# Minibinder changes against a CHY-type domain-containing protein

The target is a CHY-type domain-containing protein from Bacteroidota.

Target sequence: MKLTYLFITLSILLFSQNIFAQEKTDQPFNIIEIGEVRVFGKSIDKQTRCVHWHSDLDIIAIKFKCCDKYYPCFSCHEEEADHKHAVWPKGEFDEKAILCGVCRHELSIKEYMASGNTCTNCKSSFNPGCSNHYHLYFETDKKKVGRNELNP

Starting binder: NPEREMKRRIIQALLADLEAEVEAFLAVFREVNGPGQEDAERAIKQAMHQAFYDEMDEVGLDDYPH

This is the structural model for those sequences.
Amino acid sequence: MKLTYLFITLSILLFSQNIFAQEKTDQPFNIIEIGEVRVFGKSIDKQTRCVHWHSDLDIIAIKFKCCDKYYPCFSCHEEEADHKHAVWPKGEFDEKAILCGVCRHELSIKEYMASGNTCTNCKSSFNPGCSNHYHLYFETDKKKVGRNELNP
Amino acid sequence: NPEREMKRRIIQALLADLEAEVEAFLAVFREVNGPGQEDAERAIKQAMHQAFYDEMDEVGLDDYPH
Repeated sequence: MKLTYLFITLSILLFSQNIFAQEKTDQPFNIIEIGEVRVFGKSIDKQTRCVHWHSDLDIIAIKFKCCDKYYPCFSCHEEEADHKHAVWPKGEFDEKAILCGVCRHELSIKEYMASGNTCTNCKSSFNPGCSNHYHLYFETDKKKVGRNELNP
Repeated sequence: NPEREMKRRIIQALLADLEAEVEAFLAVFREVNGPGQEDAERAIKQAMHQAFYDEMDEVGLDDYPH
């Protein structure tokens, strides 16, 4: 069904011109306390949504190997950091590095990857698109081939 | 990076439309099936988001990092 793609592409072109004109890119940086940890990022809400990702399911923060700080997303880290990001090696997947913003439970990397995008403590659903980007945070056997994922 | 930021804006606009469709569907689902179906509602919402991101990946829009 190729007509659907034509409508999608046309809508994207028209809509992107309007979005580009309306987007604010200099949102304020903030730090919030969630349970016993701090989360760093831009315009973070109480469930760790941010300026970049704020859908209903965007409710996790990830601790970065390079700095031991929780950020809601990769872009929040890259916009603040004065260092190259590092990924968690497989030998460290028992470390607690995922925060559920709903119940404030911390998951290990191993628990998170096995969770089916669902908090093991409160059953809240996580954004399933994040599993396409694990390689930005954790050592994997395969890397997704895309310019953005390969340009840390 | 303007290209990467534009893709993010496009996904976010389409995601807002998806979330409206999810809530409209779940409202009808609750009306038909009544209370006590919270596990099914979570599974439906998760499946609809999964299908959305699968489509965005297929058309080349989901190369913006989460």

All structures and binding outcomes here are computed predictions, not laboratory measurements.

## Around the target's Trp53 and His133

Binder Glu19, in the first helix, lies against target Ser55 and Asp56 and hydrogen-bonds to the latter's backbone. Binder Tyr53, in the second, touches target Trp53, Asn127 and Gly129, bonding to Asn127. Does changing glutamate 19 to aspartate and tyrosine 53 to histidine give the target a stronger predicted partner?

No, a weaker one is predicted, so the starting design remains the reference, the best so far on which each step builds. Asp19 keeps its predecessor's contacts, while His53 keeps the Asn127 bond but loses the packing there. The smaller ring may fit less snugly, though this step cannot separate the changes.

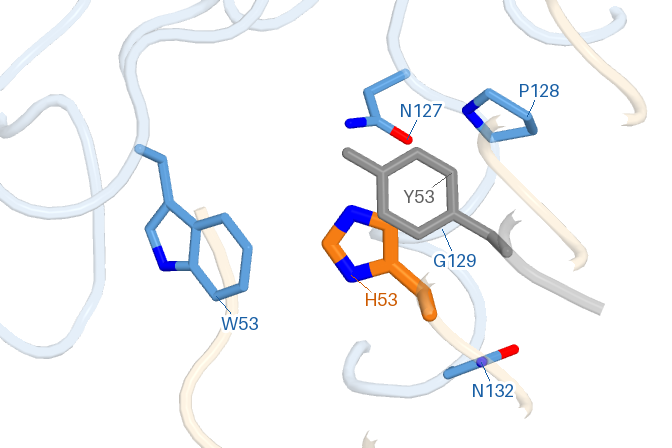
Tyrosine 53 to histidine, with the old side chain gray, the new one orange, and target residues including Trp53, Asn127 and Gly129 blue. Dashes in these pictures mark polar contacts in a single prediction; the text goes by what most predictions agree on, which may be fewer bonds.

Is tyrosine 53 to histidine alone, at that same site against target Trp53, Asn127 and Gly129, a predicted improvement or a regression?

A predicted regression, and the reference stands. The binder shifts, and its histidine touches target Trp53 and Gly129 but loses Asn127 altogether. The shorter side chain probably spans this surface less well.

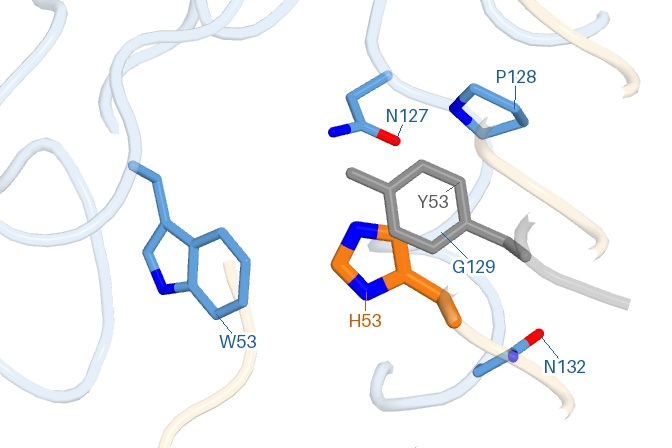
Tyrosine 53 to histidine beside target Trp53, Asn127, Pro128 and Gly129.

In the binder's tail, the loop after the second helix, Asp62 hydrogen-bonds to target Asn132 and His133. What is the modelled effect of changing aspartate 62 to threonine?

Unfavourable: predicted binding suffers, and the change is dropped. Threonine only grazes His133, which suggests that its hydroxyl cannot stand in for the carboxylate in this pose.

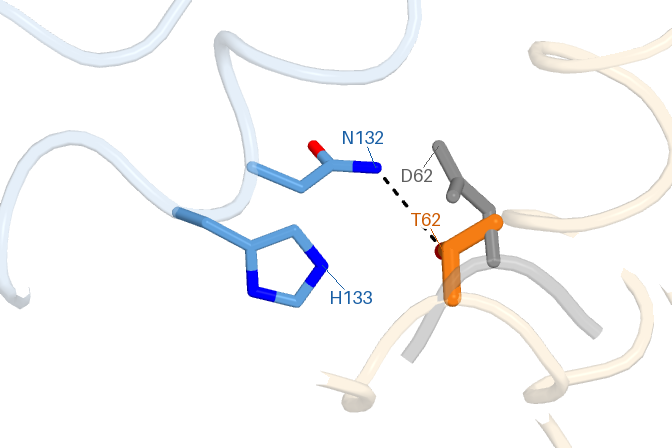
Aspartate 62 to threonine beside target Asn132 and His133.

## The start of the first helix

Binder Met6 has no steady contact, whereas Arg9 rests on target Ile19 and Phe20, bonds to the Ile19 backbone and forms a salt bridge with target Glu23. Will methionine 6 to isoleucine with arginine 9 to glutamate let the modelled binder engage more strongly?

No, less strongly by prediction, and neither change is kept. The pose shifts, Ile6 finds no lasting partner, and Glu9 merely brushes Ile19. Reversing the charge of a salt-bridge partner is a plausible cost, but it is not tested alone.

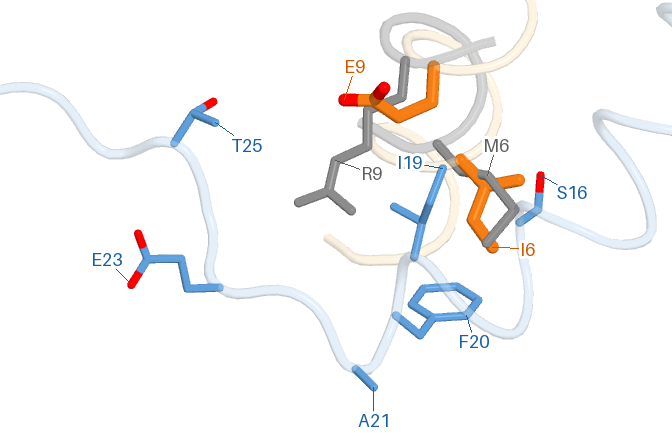
Arginine 9 to glutamate and methionine 6 to isoleucine, with target Ile19, Phe20 and Glu23.

Binder Arg8 only skims target Val51 and His52, while Tyr53 still sits against target Trp53, Asn127 and Gly129. In which direction do arginine 8 to phenylalanine and tyrosine 53 to histidine push predicted binding?

Upward, and this design becomes the reference. In a shifted pose, Phe8 nestles against target Lys24, Thr25, Val51 and His52, and His53 touches target Trp53 and Gly129. Because the histidine alone is unfavourable, the gain points to Phe8, whose nonpolar ring probably covers this patch better than a flexible, charged arginine.

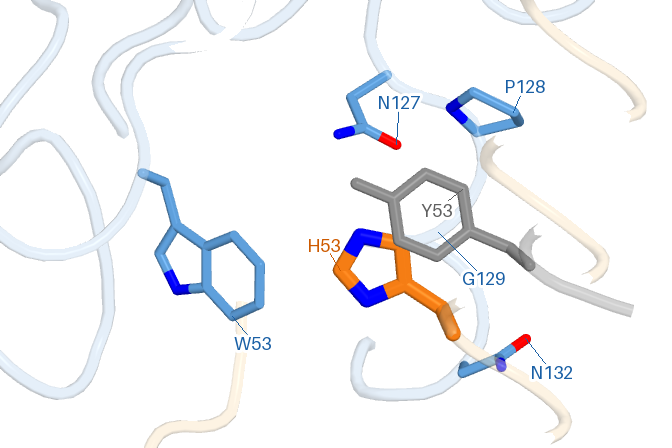
Tyrosine 53 to histidine near target Trp53, Asn127, Gly129 and Asn132.

## The target's Ser55 loop and the binder's tail

Binder Glu19 now touches only target Ser55, and Asp62 has no steady partner. Does glutamate 19 to aspartate with aspartate 62 to threonine give the target a stronger predicted partner?

Yes, a stronger one is predicted, and both changes join the reference. Asp19 hardly reaches Ser55, but Thr62 leans on target Trp53. Neither change can take sole credit. Still, threonine may be acceptable this time because the Asp62 hydrogen bonds are already gone.

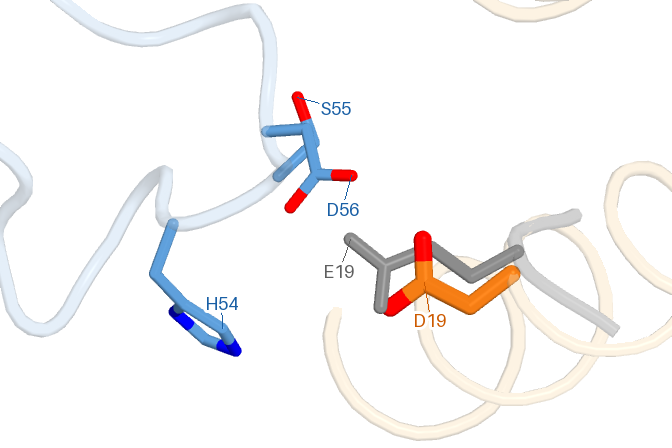
Glutamate 19 to aspartate beside target His54, Ser55 and Asp56.

Binder Gln12 bonds to the backbone of target His52. On the second helix, His49 bonds to target Ser55 and touches Leu57 and Asn127. Is glutamine 12 to valine with histidine 49 to phenylalanine a predicted improvement or a regression?

A large predicted regression, so the reference holds. The variant cannot be placed reliably on the target, leaving its contacts unknown. Neither new side chain can hydrogen-bond, which may cost the binder its polar anchors.

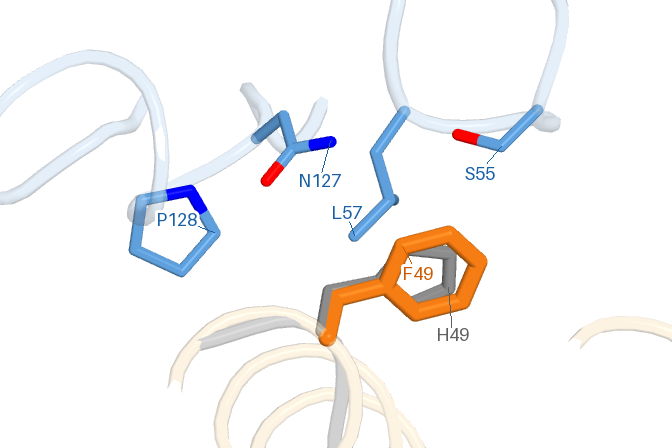
Histidine 49 to phenylalanine, laid onto the earlier design's pose, near target Ser55, Leu57 and Asn127.

At the tip of the tail, binder His66 now just brushes target His135. What is the modelled effect of histidine 66 to glutamine?

Favourable: predicted binding improves, and the reference takes the change. Gln66 has no steady contact, so nothing local explains the gain. The pose shifts, however, bringing binder Leu15 onto target His54 and binder Asp19 against target Ser55 and the Asp56 backbone. The benefit may be indirect.

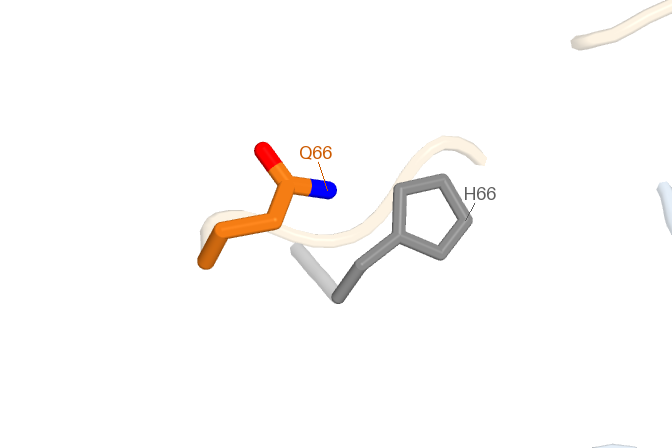
Histidine 66 to glutamine, with the old binder laid onto the new pose and no target residue near enough to draw.

Binder Asp19 holds those Ser55 and Asp56 contacts despite sharing the charge of Asp56. In the tail, Tyr64 bonds to target Trp53 and lies against Phe74, His133 and Leu136. Will aspartate 19 to glycine with tyrosine 64 to tryptophan let the modelled binder engage more strongly?

No, far less strongly by prediction, and both are discarded. Trp64 touches the same target residues but bonds to His133 instead, while Gly19 loses contact. Glycine may loosen the helix, or the larger ring may fit awkwardly.

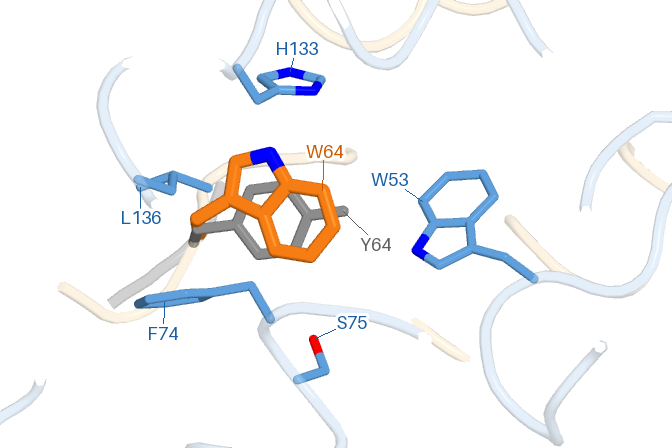
Tyrosine 64 to tryptophan among target Trp53, Phe74, His133 and Leu136.

Binder Glu23, on the first helix, sits near the similarly charged target Asp56, and Tyr64 has its bond to target Trp53. In which direction do glutamate 23 to isoleucine and tyrosine 64 to phenylalanine push predicted binding?

Downward, leaving the reference unchanged. The pose shifts and Ile23 makes no lasting contact. Phe64 still meets target Phe74, His133 and Leu136 but has no hydroxyl for Trp53. That loss may outweigh any relief from charge repulsion.

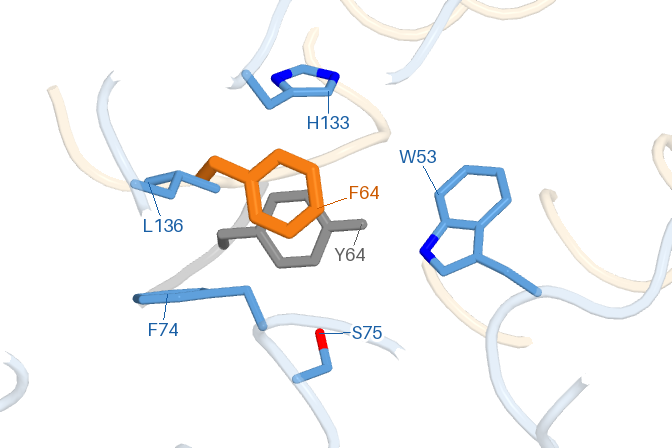
Tyrosine 64 to phenylalanine among target Trp53, Phe74, His133 and Leu136.

Binder Lys45, on the second helix, forms a salt bridge with target Asp56 and touches Leu57, while the tail's Pro65 rests on target Phe74. Does lysine 45 to methionine with proline 65 to leucine give the target a stronger predicted partner?

No, a far weaker one is predicted, and the reference stays. No dependable pose emerges to explain it. Methionine cannot balance the charge of Asp56, and leucine lacks proline's rigidity, so either could contribute.

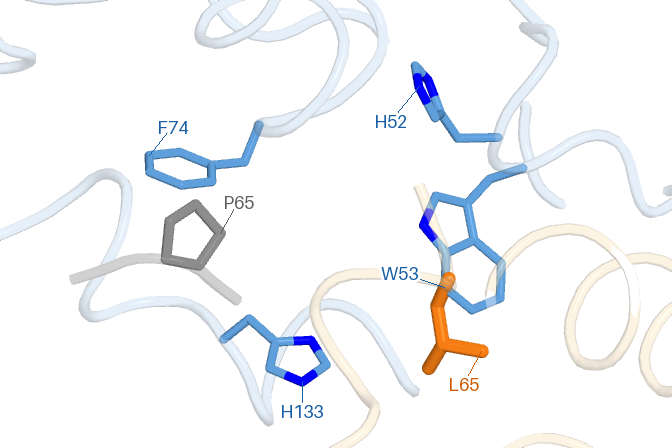
Proline 65 to leucine, laid onto the earlier design's pose, near target Trp53, Phe74 and His133.

Binder Asp19 lies against target Ser55 and Asp56, and His49 bonds to Ser55 while touching target Leu57 and Asn127. Is aspartate 19 to glutamate with histidine 49 to tyrosine a predicted improvement or a regression?

A large predicted regression, which is not carried forward. In a shifted pose, Glu19 keeps the bond to the Asp56 backbone. Tyr49 touches target Ser55, Leu57 and Pro128 but loses the Ser55 bond and the Asn127 contact. Histidine's size and ring nitrogens may suit this spot, though neither of its replacements is tested alone.

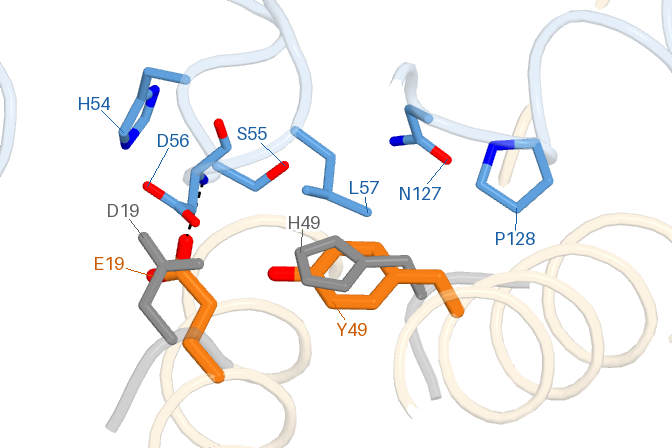
Histidine 49 to tyrosine and aspartate 19 to glutamate, with target Ser55, Asp56, Leu57 and Pro128.

Binder Leu18, on the first helix, lightly touches target Ser55, and Pro65 sits on target Phe74. What is the modelled effect of leucine 18 to glutamate with proline 65 to phenylalanine?

Strongly unfavourable: predicted binding suffers badly, and neither is kept. Glu18 remains at the fringe, while Phe65 meets target Trp53 and Ser75 instead of Phe74. The binder moves, and its His49 loses the Ser55 bond. A bulkier tail or the added negative charge could be unseating it.

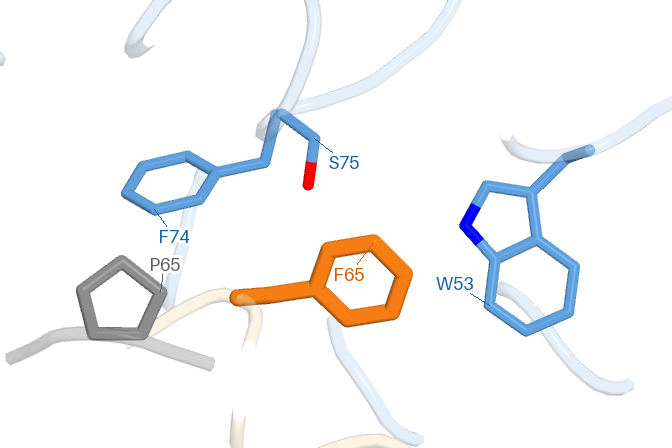
Proline 65 to phenylalanine, with the old binder laid onto the new pose, near target Trp53, Phe74 and Ser75.

## Where helices and tail surround the target's Trp53

Binder Ile11 presses on target Trp53, and Asp57, on the second helix, bonds to target Asn132 and His133. Will isoleucine 11 to valine with aspartate 57 to asparagine let the modelled binder engage more strongly?

No, far less strongly by prediction, so the reference remains. The pose shifts, Val11 loses the tryptophan, and Asn57 keeps only the Asn132 bond. Valine may be too short, and a neutral amide may suit His133 less than a carboxylate does.

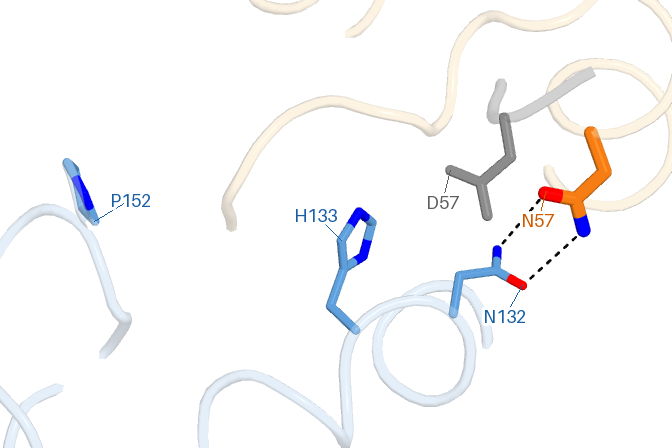
Aspartate 57 to asparagine beside target Asn132, His133 and Pro152.

Binder Gln50, on the second helix, touches target Pro128 and bonds to Asn132, while Thr62 leans on target Trp53. In which direction do glutamine 50 to methionine and threonine 62 to glutamine push predicted binding?

Downward, and both are dropped. The new side chains keep the packing, but Met50 loses the Asn132 bond. Binder Asp57 also lets go of Asn132, and Tyr64 loses its bond to target Trp53. This thinner polar network may explain the decline.

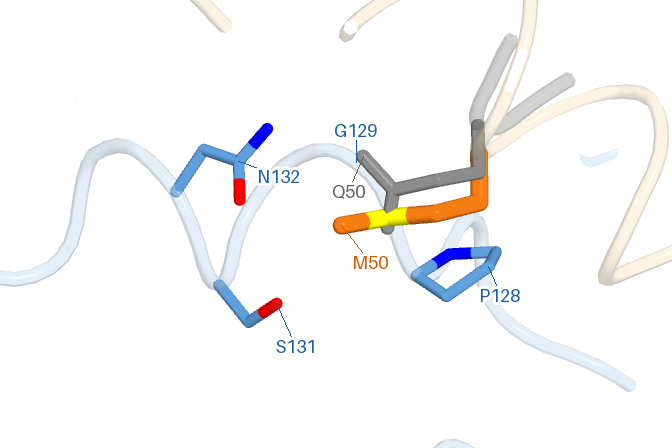
Glutamine 50 to methionine beside target Pro128, Gly129, Ser131 and Asn132.

Binder Glu23 still lies near target Asp56, and Pro65 on target Phe74. Does glutamate 23 to alanine with proline 65 to methionine give the target a stronger predicted partner?

No, a weaker one is predicted, and the reference stands. Ala23 has no steady contact. Met65 reaches target Phe74 and Leu136, but neighbouring Tyr64 loses target Trp53, Phe74 and His133. Proline may help by holding the tail in a shape that seats the tyrosine.

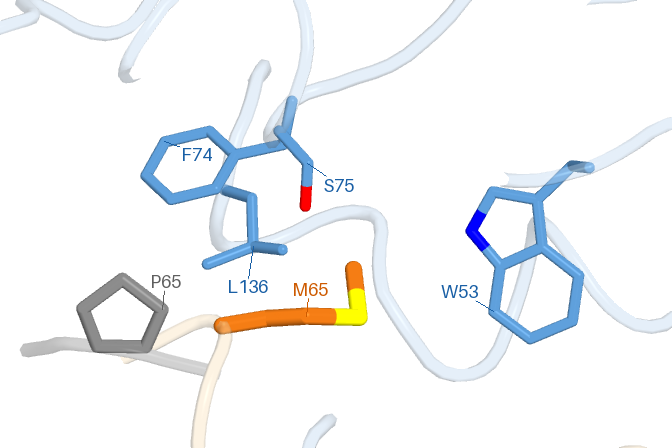
Proline 65 to methionine near target Trp53, Phe74 and Leu136.

Binder Leu15, on the first helix, fits against target Trp53 and His54. Is leucine 15 to arginine a predicted improvement or a regression?

A large predicted regression, so leucine stays. Arg15 touches Trp53 and bonds to the backbone of target His52, but the pose shifts. Binder Ile11 loses Trp53, and Asp19 loses its packing and backbone bond with target Asp56. A long, charged side chain probably disturbs the helix's close fit.

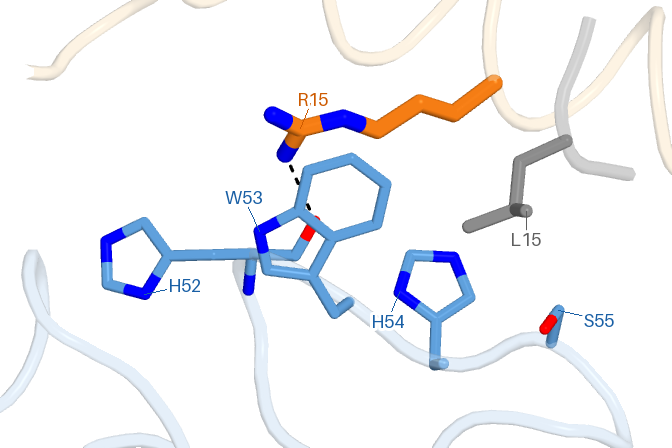
Leucine 15 to arginine beside target His52, Trp53, His54 and Ser55.

## The whole interface

The best design is predicted to bind far better than the start. It carries arginine 8 to phenylalanine, glutamate 19 to aspartate, tyrosine 53 to histidine, aspartate 62 to threonine and histidine 66 to glutamine.

Final binder: NPEREMKFRIIQALLADLDAEVEAFLAVFREVNGPGQEDAERAIKQAMHQAFHDEMDEVGLTDYPQ

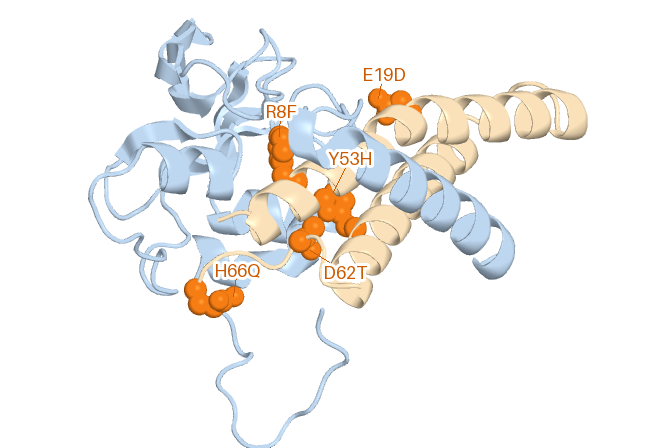
The final complex, with the target pale blue, the binder pale orange and side chains that differ from the start as orange spheres.

The predictions favour a nonpolar face on the binder's first helix: an aromatic ring at position 8 for target Val51 and His52, and Ile11 and Leu15 for target Trp53. They also favour polar partners around it: binder Gln12 for the target's His52 backbone, Asp19 and a positive Lys45 for target Asp56, His49 for target Ser55, Gln50 for target Asn132, and Asp57 for target Asn132 and His133. In the tail, they favour a hydroxyl-bearing Tyr64 and a rigid Pro65 by target Phe74, with glutamine at the tip. The evidence is clearest at positions 8, 15 and 66, since the other preferences come from paired changes.

The predictions argue against arginine at 15, larger rings at 49, replacing Pro65, and trading polar anchors for nonpolar side chains. Binder His53 and Thr62 call for caution: each lowers predicted binding when placed alone in the starting design, and each is carried forward only alongside another change.